The target was the Xcc1710-like domain-containing protein.

Target sequence: MNMTTNSTIEERTDTKIKFNGAWYEESFLIHDNTIISPWGHPSVDRMSLKDFSFIIDNKCELVLFGTGISQTFPPLSVIIELQKMNIGIEIMDTKSACRTFNVLTSEYRNPTALIVID

Starting minibinder: SFKEYLEEFLNYLKKSIYQLDFKKEFIALLEELIEAVDSGASREELLNVLRNYRKEYGKDSKEFDNVVKELMEIARQ

Computed backbone of the complex, before any changes:
């Protein structure tokens, strides 16, 4: 009954995040314990559904969205449309998202993370 | 519809585990607007609710101010 331990976010600064022994300085995604970097996007308040295409195309059900140093909502229409697609997105500042990602990973929930580094 | 936008965002806020600044004020605003819609409030009455919340909280939270402005834009349509 041995389970493979999921990877966790190990350290962070305001400008860098360490995941699986490597530092990332640009926004990224974590999906199925794999980093997808860089993640190109406009400022959070100007995002559209196209900026979320990965989680839409992969039908991600549990998503953590870290919006940078402070919590910032994308346009409400984006939140509403993702919710209609049954994408459970949690929006918070990036520091909070990293902590929550590690908690959910420790619970074997397999969250997808969208992490803004600003 | 405007009411559907309010209900979806209220649902998002109530389901979220994140303790966002001004969360109670966001919820109070949305609940007041939904009640007003259910009571037959005019567009101008809805905009007045939004203006009052913006006046009370908008200077203390940029995020609150931005959400209220977006809701006002939607309500005008």
């Amino acid at each position: 009954m041995n389970m493979t331990t999921n990877s966790t976010i190990e350290e962070r600064t305001d400008t860098k995040i360490k995941f699986n022994g490597a530092w990332y300085e640009e926004s990224f995604l974590i999906h199925d314990n794999t980093i997808i970097s860089p993640w190109g996007h406009p400022s959070v308040d100007r995002m559209s559904l196209k900026d979320f295409s990965f989680i839409i195309d992969n039908k991600c059900e549990l998503v953590l969205f870290g919006t940078g140093i402070s919590q910032t909502f994308p346009p409400l229409s984006v939140i509403i449309e993702l919710q209609k697609m049954n994408i459970g997105i949690e929006i918070m500042d990036t520091k909070s998202a990293c902590r929550t990602f590690n908690v959910l990973t420790s619970e074997y929930r397999n969250p997808t993370a969208l992490i803004v580094i600003d | 519809s405007f009411k559907e936008y309010l209900e979806e965002f209220l649902n998002y806020l109530k389901k979220s585990i994140y303790q966002l600044d001004f969360k109670k004020e966001f919820i109070a605003l949305l609940e007041e607007l939904i009640e007003a819609v259910d009571s037959g409030a005019s567009r101008e009455e809805l905009l007045n609710v939004l203006r009052n919340y913006r006046k009370e909280y908008g200077k203390d939270s940029k995020e609150f101010d931005n959400v209220v402005k977006e809701l006002m834009e939607i309500a005008r349509q």

Binding was never measured; all structures and outcomes described here are computed predictions.

The first mutant carried E8→Q in binder helix 1, where glutamate lay against target I80 and hydrogen-bonded to Q83 through both backbone and side chain. Given this change, the mutant was expected to surpass the starting design in binding, and it became the baseline. Glutamine kept the same contacts, so any benefit may have come from removing a charge beside a hydrophobic residue.

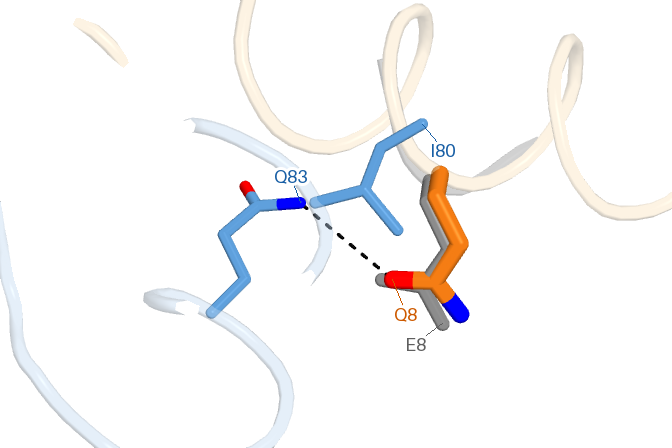
E8→Q is shown with target I80 and Q83, the old side chain in gray, the new in orange and target residues in blue. These views use one predicted model apiece and draw its polar contacts as dashes; the text counts only contacts that most of the models share.

Two changes were then made together, F26→D/E70→K. Binder F26 in helix 2 only grazed target F73, while E70 in helix 4 rested on target P75 and L76 and hydrogen-bonded to the L76 backbone. The predicted outcome for binding was a steep decline. The binder could no longer be placed reliably. A charge in its core or the loss of a hydrogen-bond acceptor could each have been responsible.

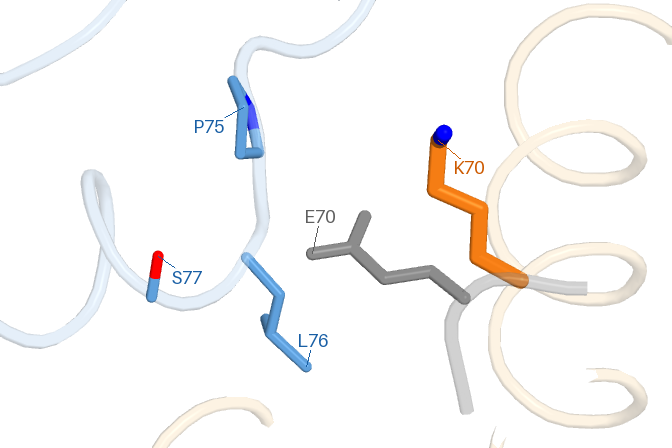
E70→K is shown with target P75, L76 and S77.

S16→N replaced a binder loop serine that hydrogen-bonded to E90 on a target strand. The change severely compromised predicted affinity. No dependable bound arrangement emerged, perhaps because the longer amide could not fit where the small hydroxyl had.

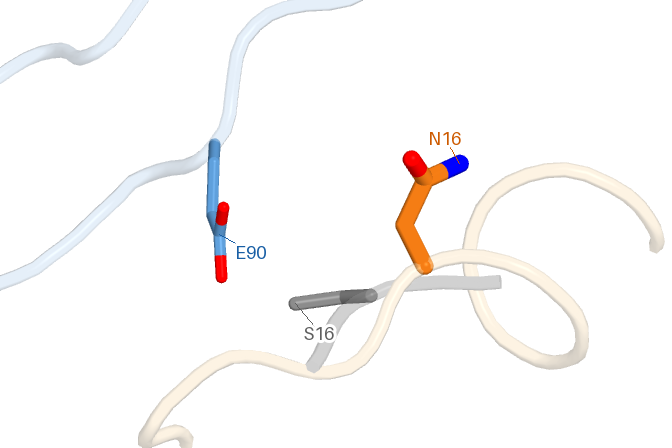
S16→N is shown with target E90.

Y18→H altered the same loop. The tyrosine touched target Q71, M92 and S96 and hydrogen-bonded to D93, while its backbone bonded to E90. In the prediction, the change appeared to impair binding. Histidine kept the E90 bond and M92 contact but lost the rest, probably because its smaller ring could not reach as far.

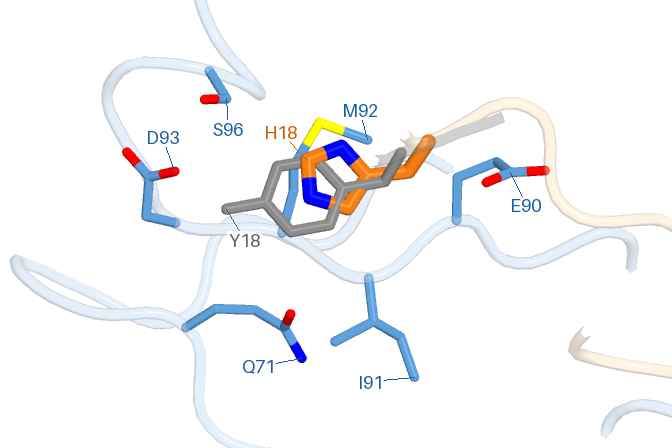
Y18→H is shown with target Q71, E90, M92, D93 and S96.

Y18→L put an aliphatic side chain in place of that ring between target Q71, M92 and D93. Introduced into the baseline, it produced a large loss in computed binding. Leucine touched target E90 and M92 but made neither hydrogen bond, suggesting that hydrophobicity alone was insufficient here.

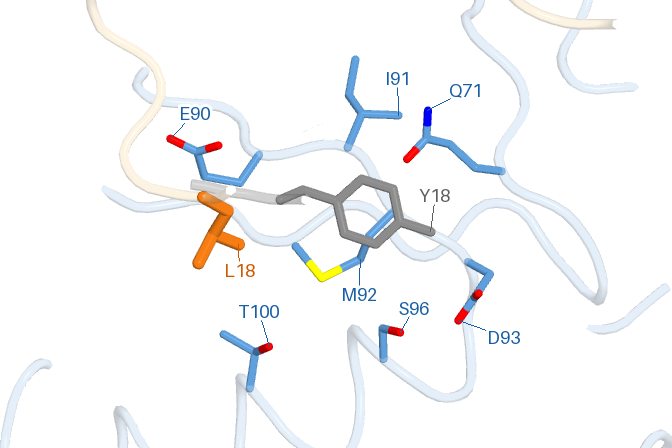
Y18→L is shown with target Q71, E90, M92 and D93.

V67→F enlarged a residue of binder helix 4 that nestled against target F73 and L76. With this change, the mutant was expected to fall far short of the baseline in binding. Phenylalanine retained only the F73 contact. Binder Y12 switched its hydrogen bond from the backbone of target I91 to that of I89, and binder Y18 lost both of its bonds, as though the added bulk had shifted the binder.

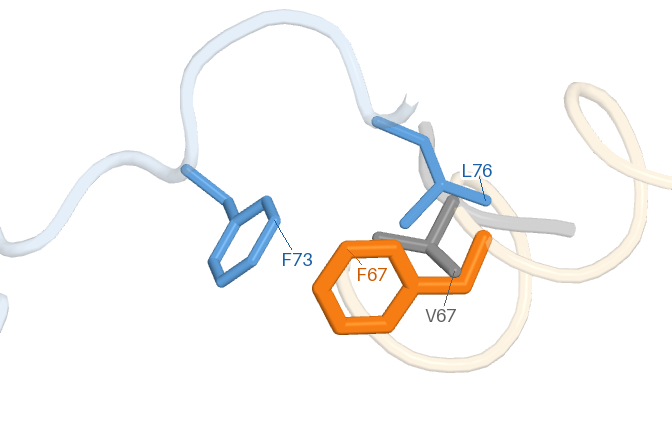
V67→F is shown with target F73 and L76.

The binder next received I17→P/K62→P. Its loop residue I17 made a backbone hydrogen bond to target E90, whereas K62 in helix 4 had no lasting target contact. The result for modelled binding was a sharp decline. P17 scarcely reached E90, P62 stayed off the target, and binder Y18 lost its hydrogen bonds. Proline lacks a backbone NH to donate and can also distort a helix, so either change may have contributed.

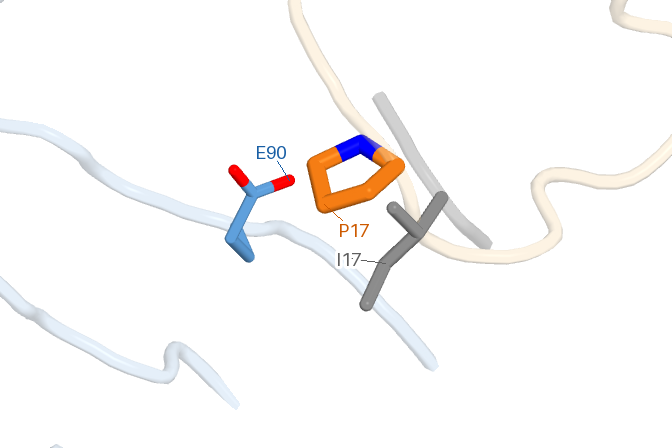
I17→P is shown with target E90.

Y18→F removed only the hydroxyl from the binder tyrosine that bonded to target D93. The change greatly weakened predicted affinity. The ring lay against target E90, M92 and T100, with no hydrogen bonds. Together with the histidine and leucine mutants, this suggested that the site needed a hydroxyl held within reach of D93.

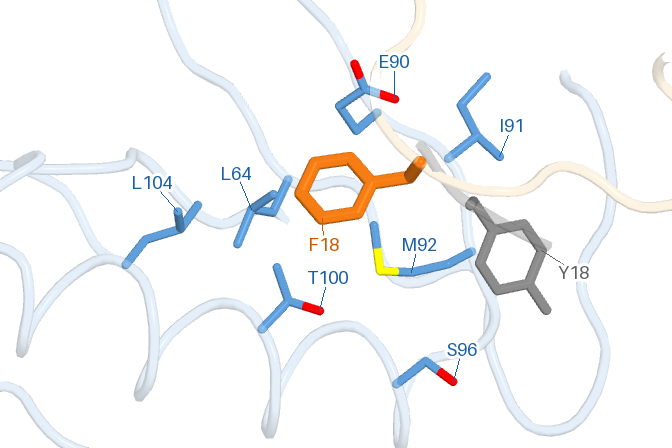
Y18→F is shown with target E90, M92, S96 and T100.

E63→Q neutralized a glutamate in binder helix 4 that contacted target T72 and F73 and hydrogen-bonded to the F73 backbone. It appeared to impair computed binding severely. Glutamine kept those contacts, so they did not explain the result, although binder Y12 and Y18 lost their respective bonds to target I91 and E90. A carboxylate may have been the firmer anchor, since it accepts hydrogen bonds more strongly than an amide.

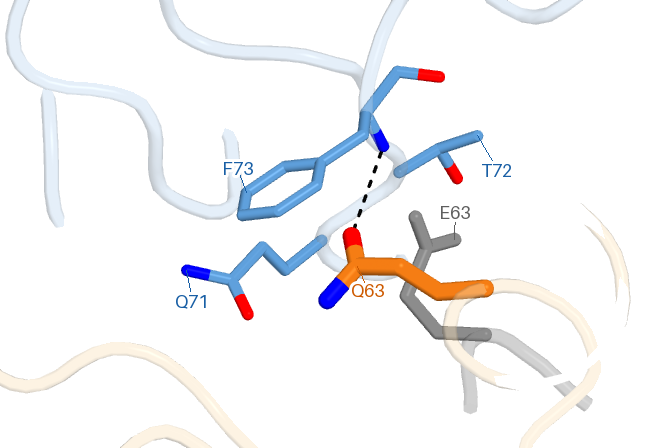
E63→Q is shown with target Q71, T72 and F73.

Q8→I/E63→T replaced both the glutamine beside target I80 and Q83 and the glutamate beside target T72 and F73. Placed in the baseline, the pair produced a loss in predicted binding. Isoleucine touched target I80 and K84 without bonding to Q83, and threonine touched F73 without bonding to its backbone. The missing hydrogen bonds were a plausible cause, but the two effects could not be separated.

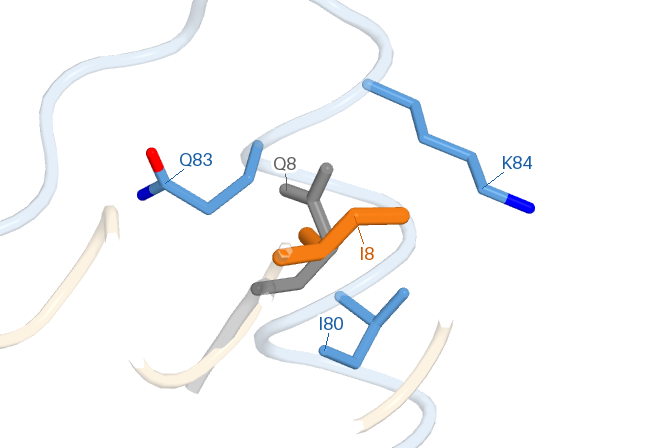
Q8→I is shown with target I80, Q83 and K84.

L13→A shortened a residue of binder helix 1 that only brushed target F73. Given this change, the mutant was expected to bind far more weakly than the baseline. Alanine made no persistent contact, and neighboring binder Y12 lost its hold on target F73 and I91. Leucine had probably helped keep that tyrosine in position.

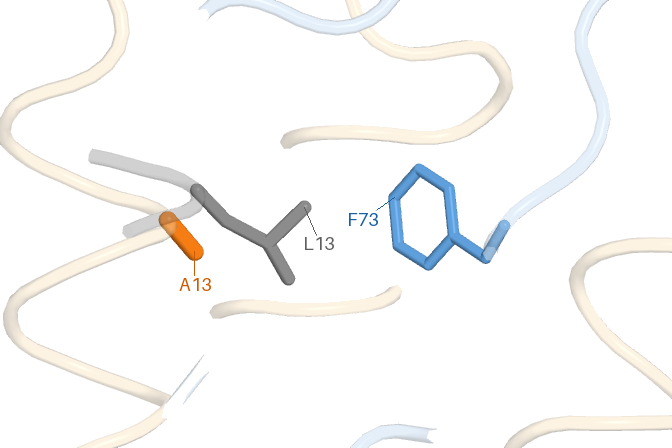
L13→A is shown with target F73.

The change N66→R was made in binder helix 4, where asparagine had no regular contact with the target. The predicted outcome for binding was an improvement, and the mutant became the baseline. Arginine hydrogen-bonded to the backbone of target F73, its length presumably carrying a donor to a carbonyl that asparagine could not reach.

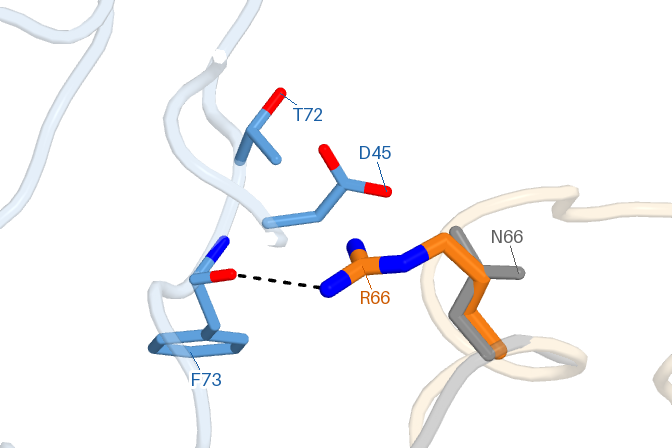
N66→R is shown with target D45, T72 and F73.

D21→N neutralized a binder loop aspartate that had no consistent target partner. The change heavily compromised modelled affinity. Asparagine just skimmed target Q71, while binder E4 lost a salt bridge to target K84, and binder L20 and V67 lost contact with target Q71 and F73, respectively. Aspartate may have helped shape the loop, though the contacts did not establish this.

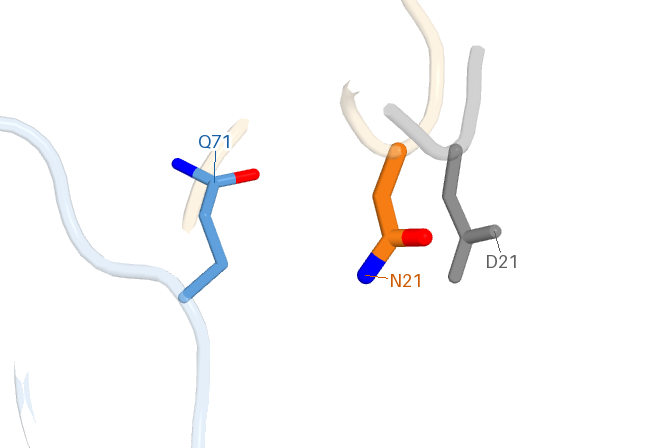
D21→N is shown with target Q71.

Q8→G/K14→R changed two residues of binder helix 1: the glutamine that met target I80 and Q83, and a lysine with no stable target contact. The pair appeared to improve predicted binding, and both changes entered the baseline. Glycine kept only the backbone bond to Q83, arginine remained off the target, and binder N11 gained a hydrogen bond to Q83. Glycine may have made room for N11, or arginine may have steadied the helix; neither was tested alone.

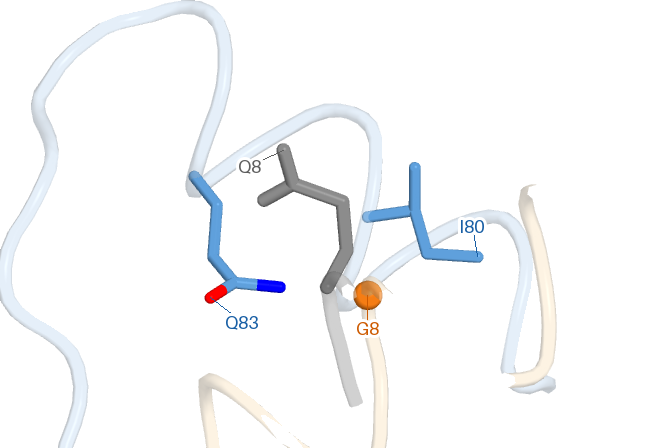
Q8→G is shown with target I80 and Q83.

Y12→F removed the hydroxyl from a tyrosine in binder helix 1 that sat among target F73, I79 and I91 and hydrogen-bonded to the I91 backbone. Introduced into the baseline, it produced a large loss in predicted binding. Phenylalanine kept the hydrophobic contacts and gained a backbone bond to target Q83, but the I91 bond vanished. The hydroxyl had probably fastened the ring to the target strand.

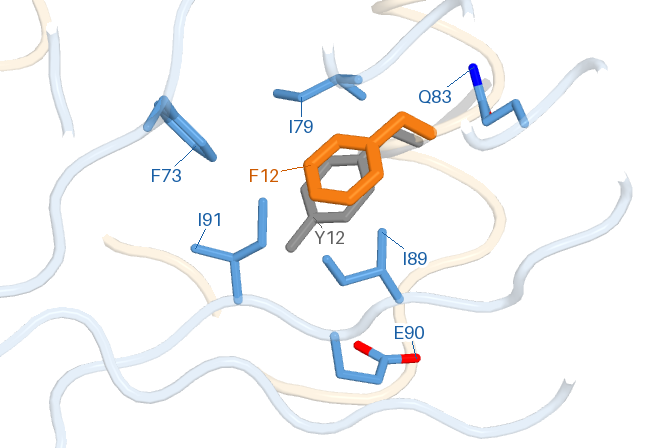
Y12→F is shown with target F73, I79, Q83 and I91.

R66→N/E70→D reverted the binder arginine that touched target D45 and bonded to F73, and shortened the glutamate lying on target P75 and L76. Given these changes, the mutant was expected to fall short of the baseline in binding. Asparagine lost both interactions, while aspartate kept the L76 backbone bond without the surrounding packing. The earlier N66→R result implicated the reversion, leaving the share of E70→D uncertain.

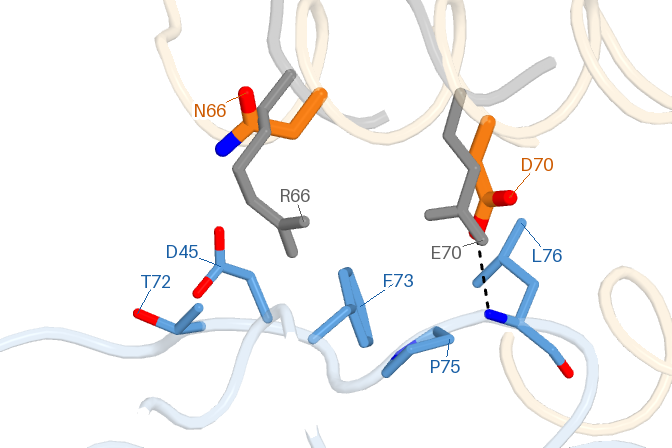
R66→N/E70→D is shown with target D45, T72, F73, P75 and L76.

The binder was then given Y12→L/E63→I, replacing the side chains that bonded to the backbones of target I91 and F73. The computed outcome for binding was a major decline. Both new residues touched the same neighbors as before, but neither side chain could form a hydrogen bond. Packing alone seemed inadequate, although the pair did not reveal which loss mattered more.

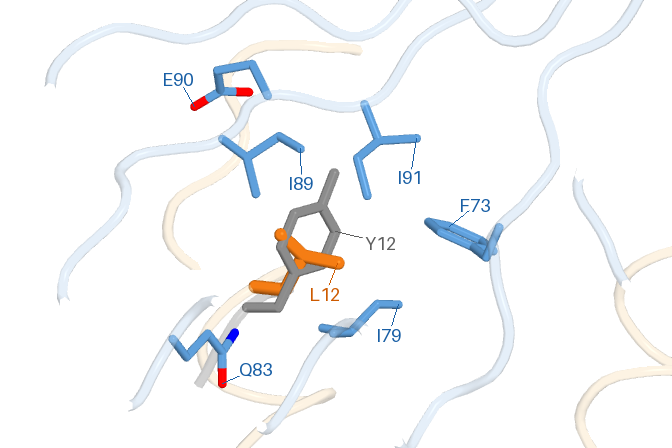
Y12→L is shown with target F73, I79, Q83 and I91.

E63→M exchanged the binder glutamate at target T72 and F73 for a nonpolar residue of similar length. The change strongly compromised predicted affinity. Methionine touched both residues but lost the bond to the F73 backbone. Since glutamine had kept that bond and also fared poorly, the position probably favored a charged acceptor.

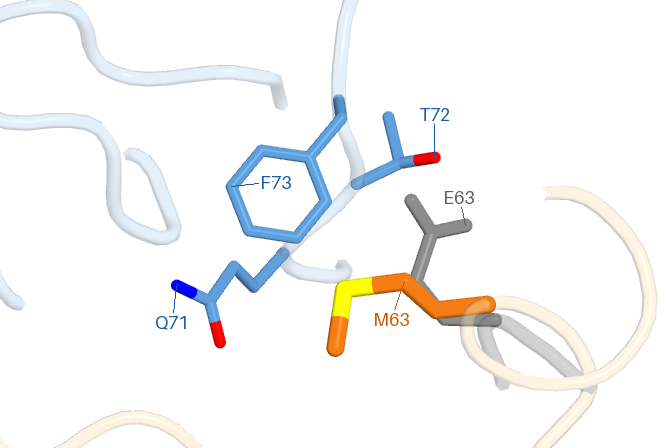
E63→M is shown with target Q71, T72 and F73.

The best design overall carried E8→G/K14→R/N66→R and was predicted to bind far better than the starting design, with a confidently modelled interface.

Final sequence: SFKEYLEGFLNYLRKSIYQLDFKKEFIALLEELIEAVDSGASREELLNVLRNYRKEYGKDSKEFDRVVKELMEIARQ

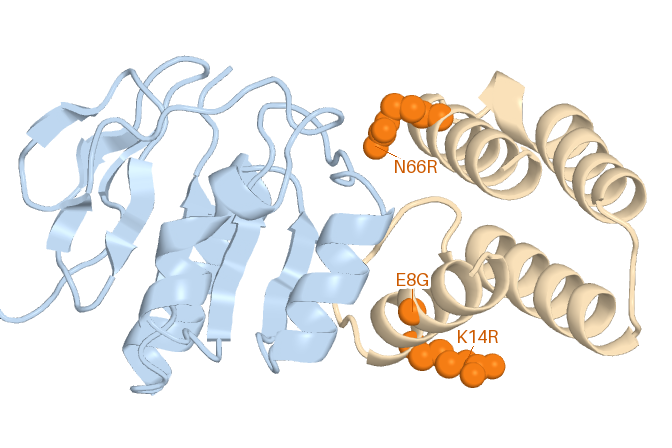
The final complex is shown with the target in pale blue, the binder in pale orange and the side chains that differ from the start as orange spheres.

The predictions favored a binder that covered the hydrophobic surface around target F73, L76, I79 and I80, using binder Y5, F9, Y12, L20 and L71, and secured it with precisely placed hydrogen bonds. Binder positions 12 and 18 called for tyrosine, to reach the target I91 backbone and D93. Target E90 was best served by a small hydroxyl at binder position 16 and, probably, a free backbone NH at 17. In binder helix 4, glutamate at 63 and arginine at 66 engaged the target F73 backbone, and glutamate at 70, never varied alone, engaged that of L76. Binder position 8 was more permissive: glutamine was preferred to glutamate, and glycine paired with R14 did better still.

The predictions disfavored trading these hydrogen-bonding groups for nonpolar ones, neutralizing binder D21 or E63, adding bulk at 67, or trimming L13. The proline pair at 17 and 62 and the F26→D/E70→K pair were also costly. Even residues that hardly met the target were worth preserving when they seemed to hold the contacting ones in place.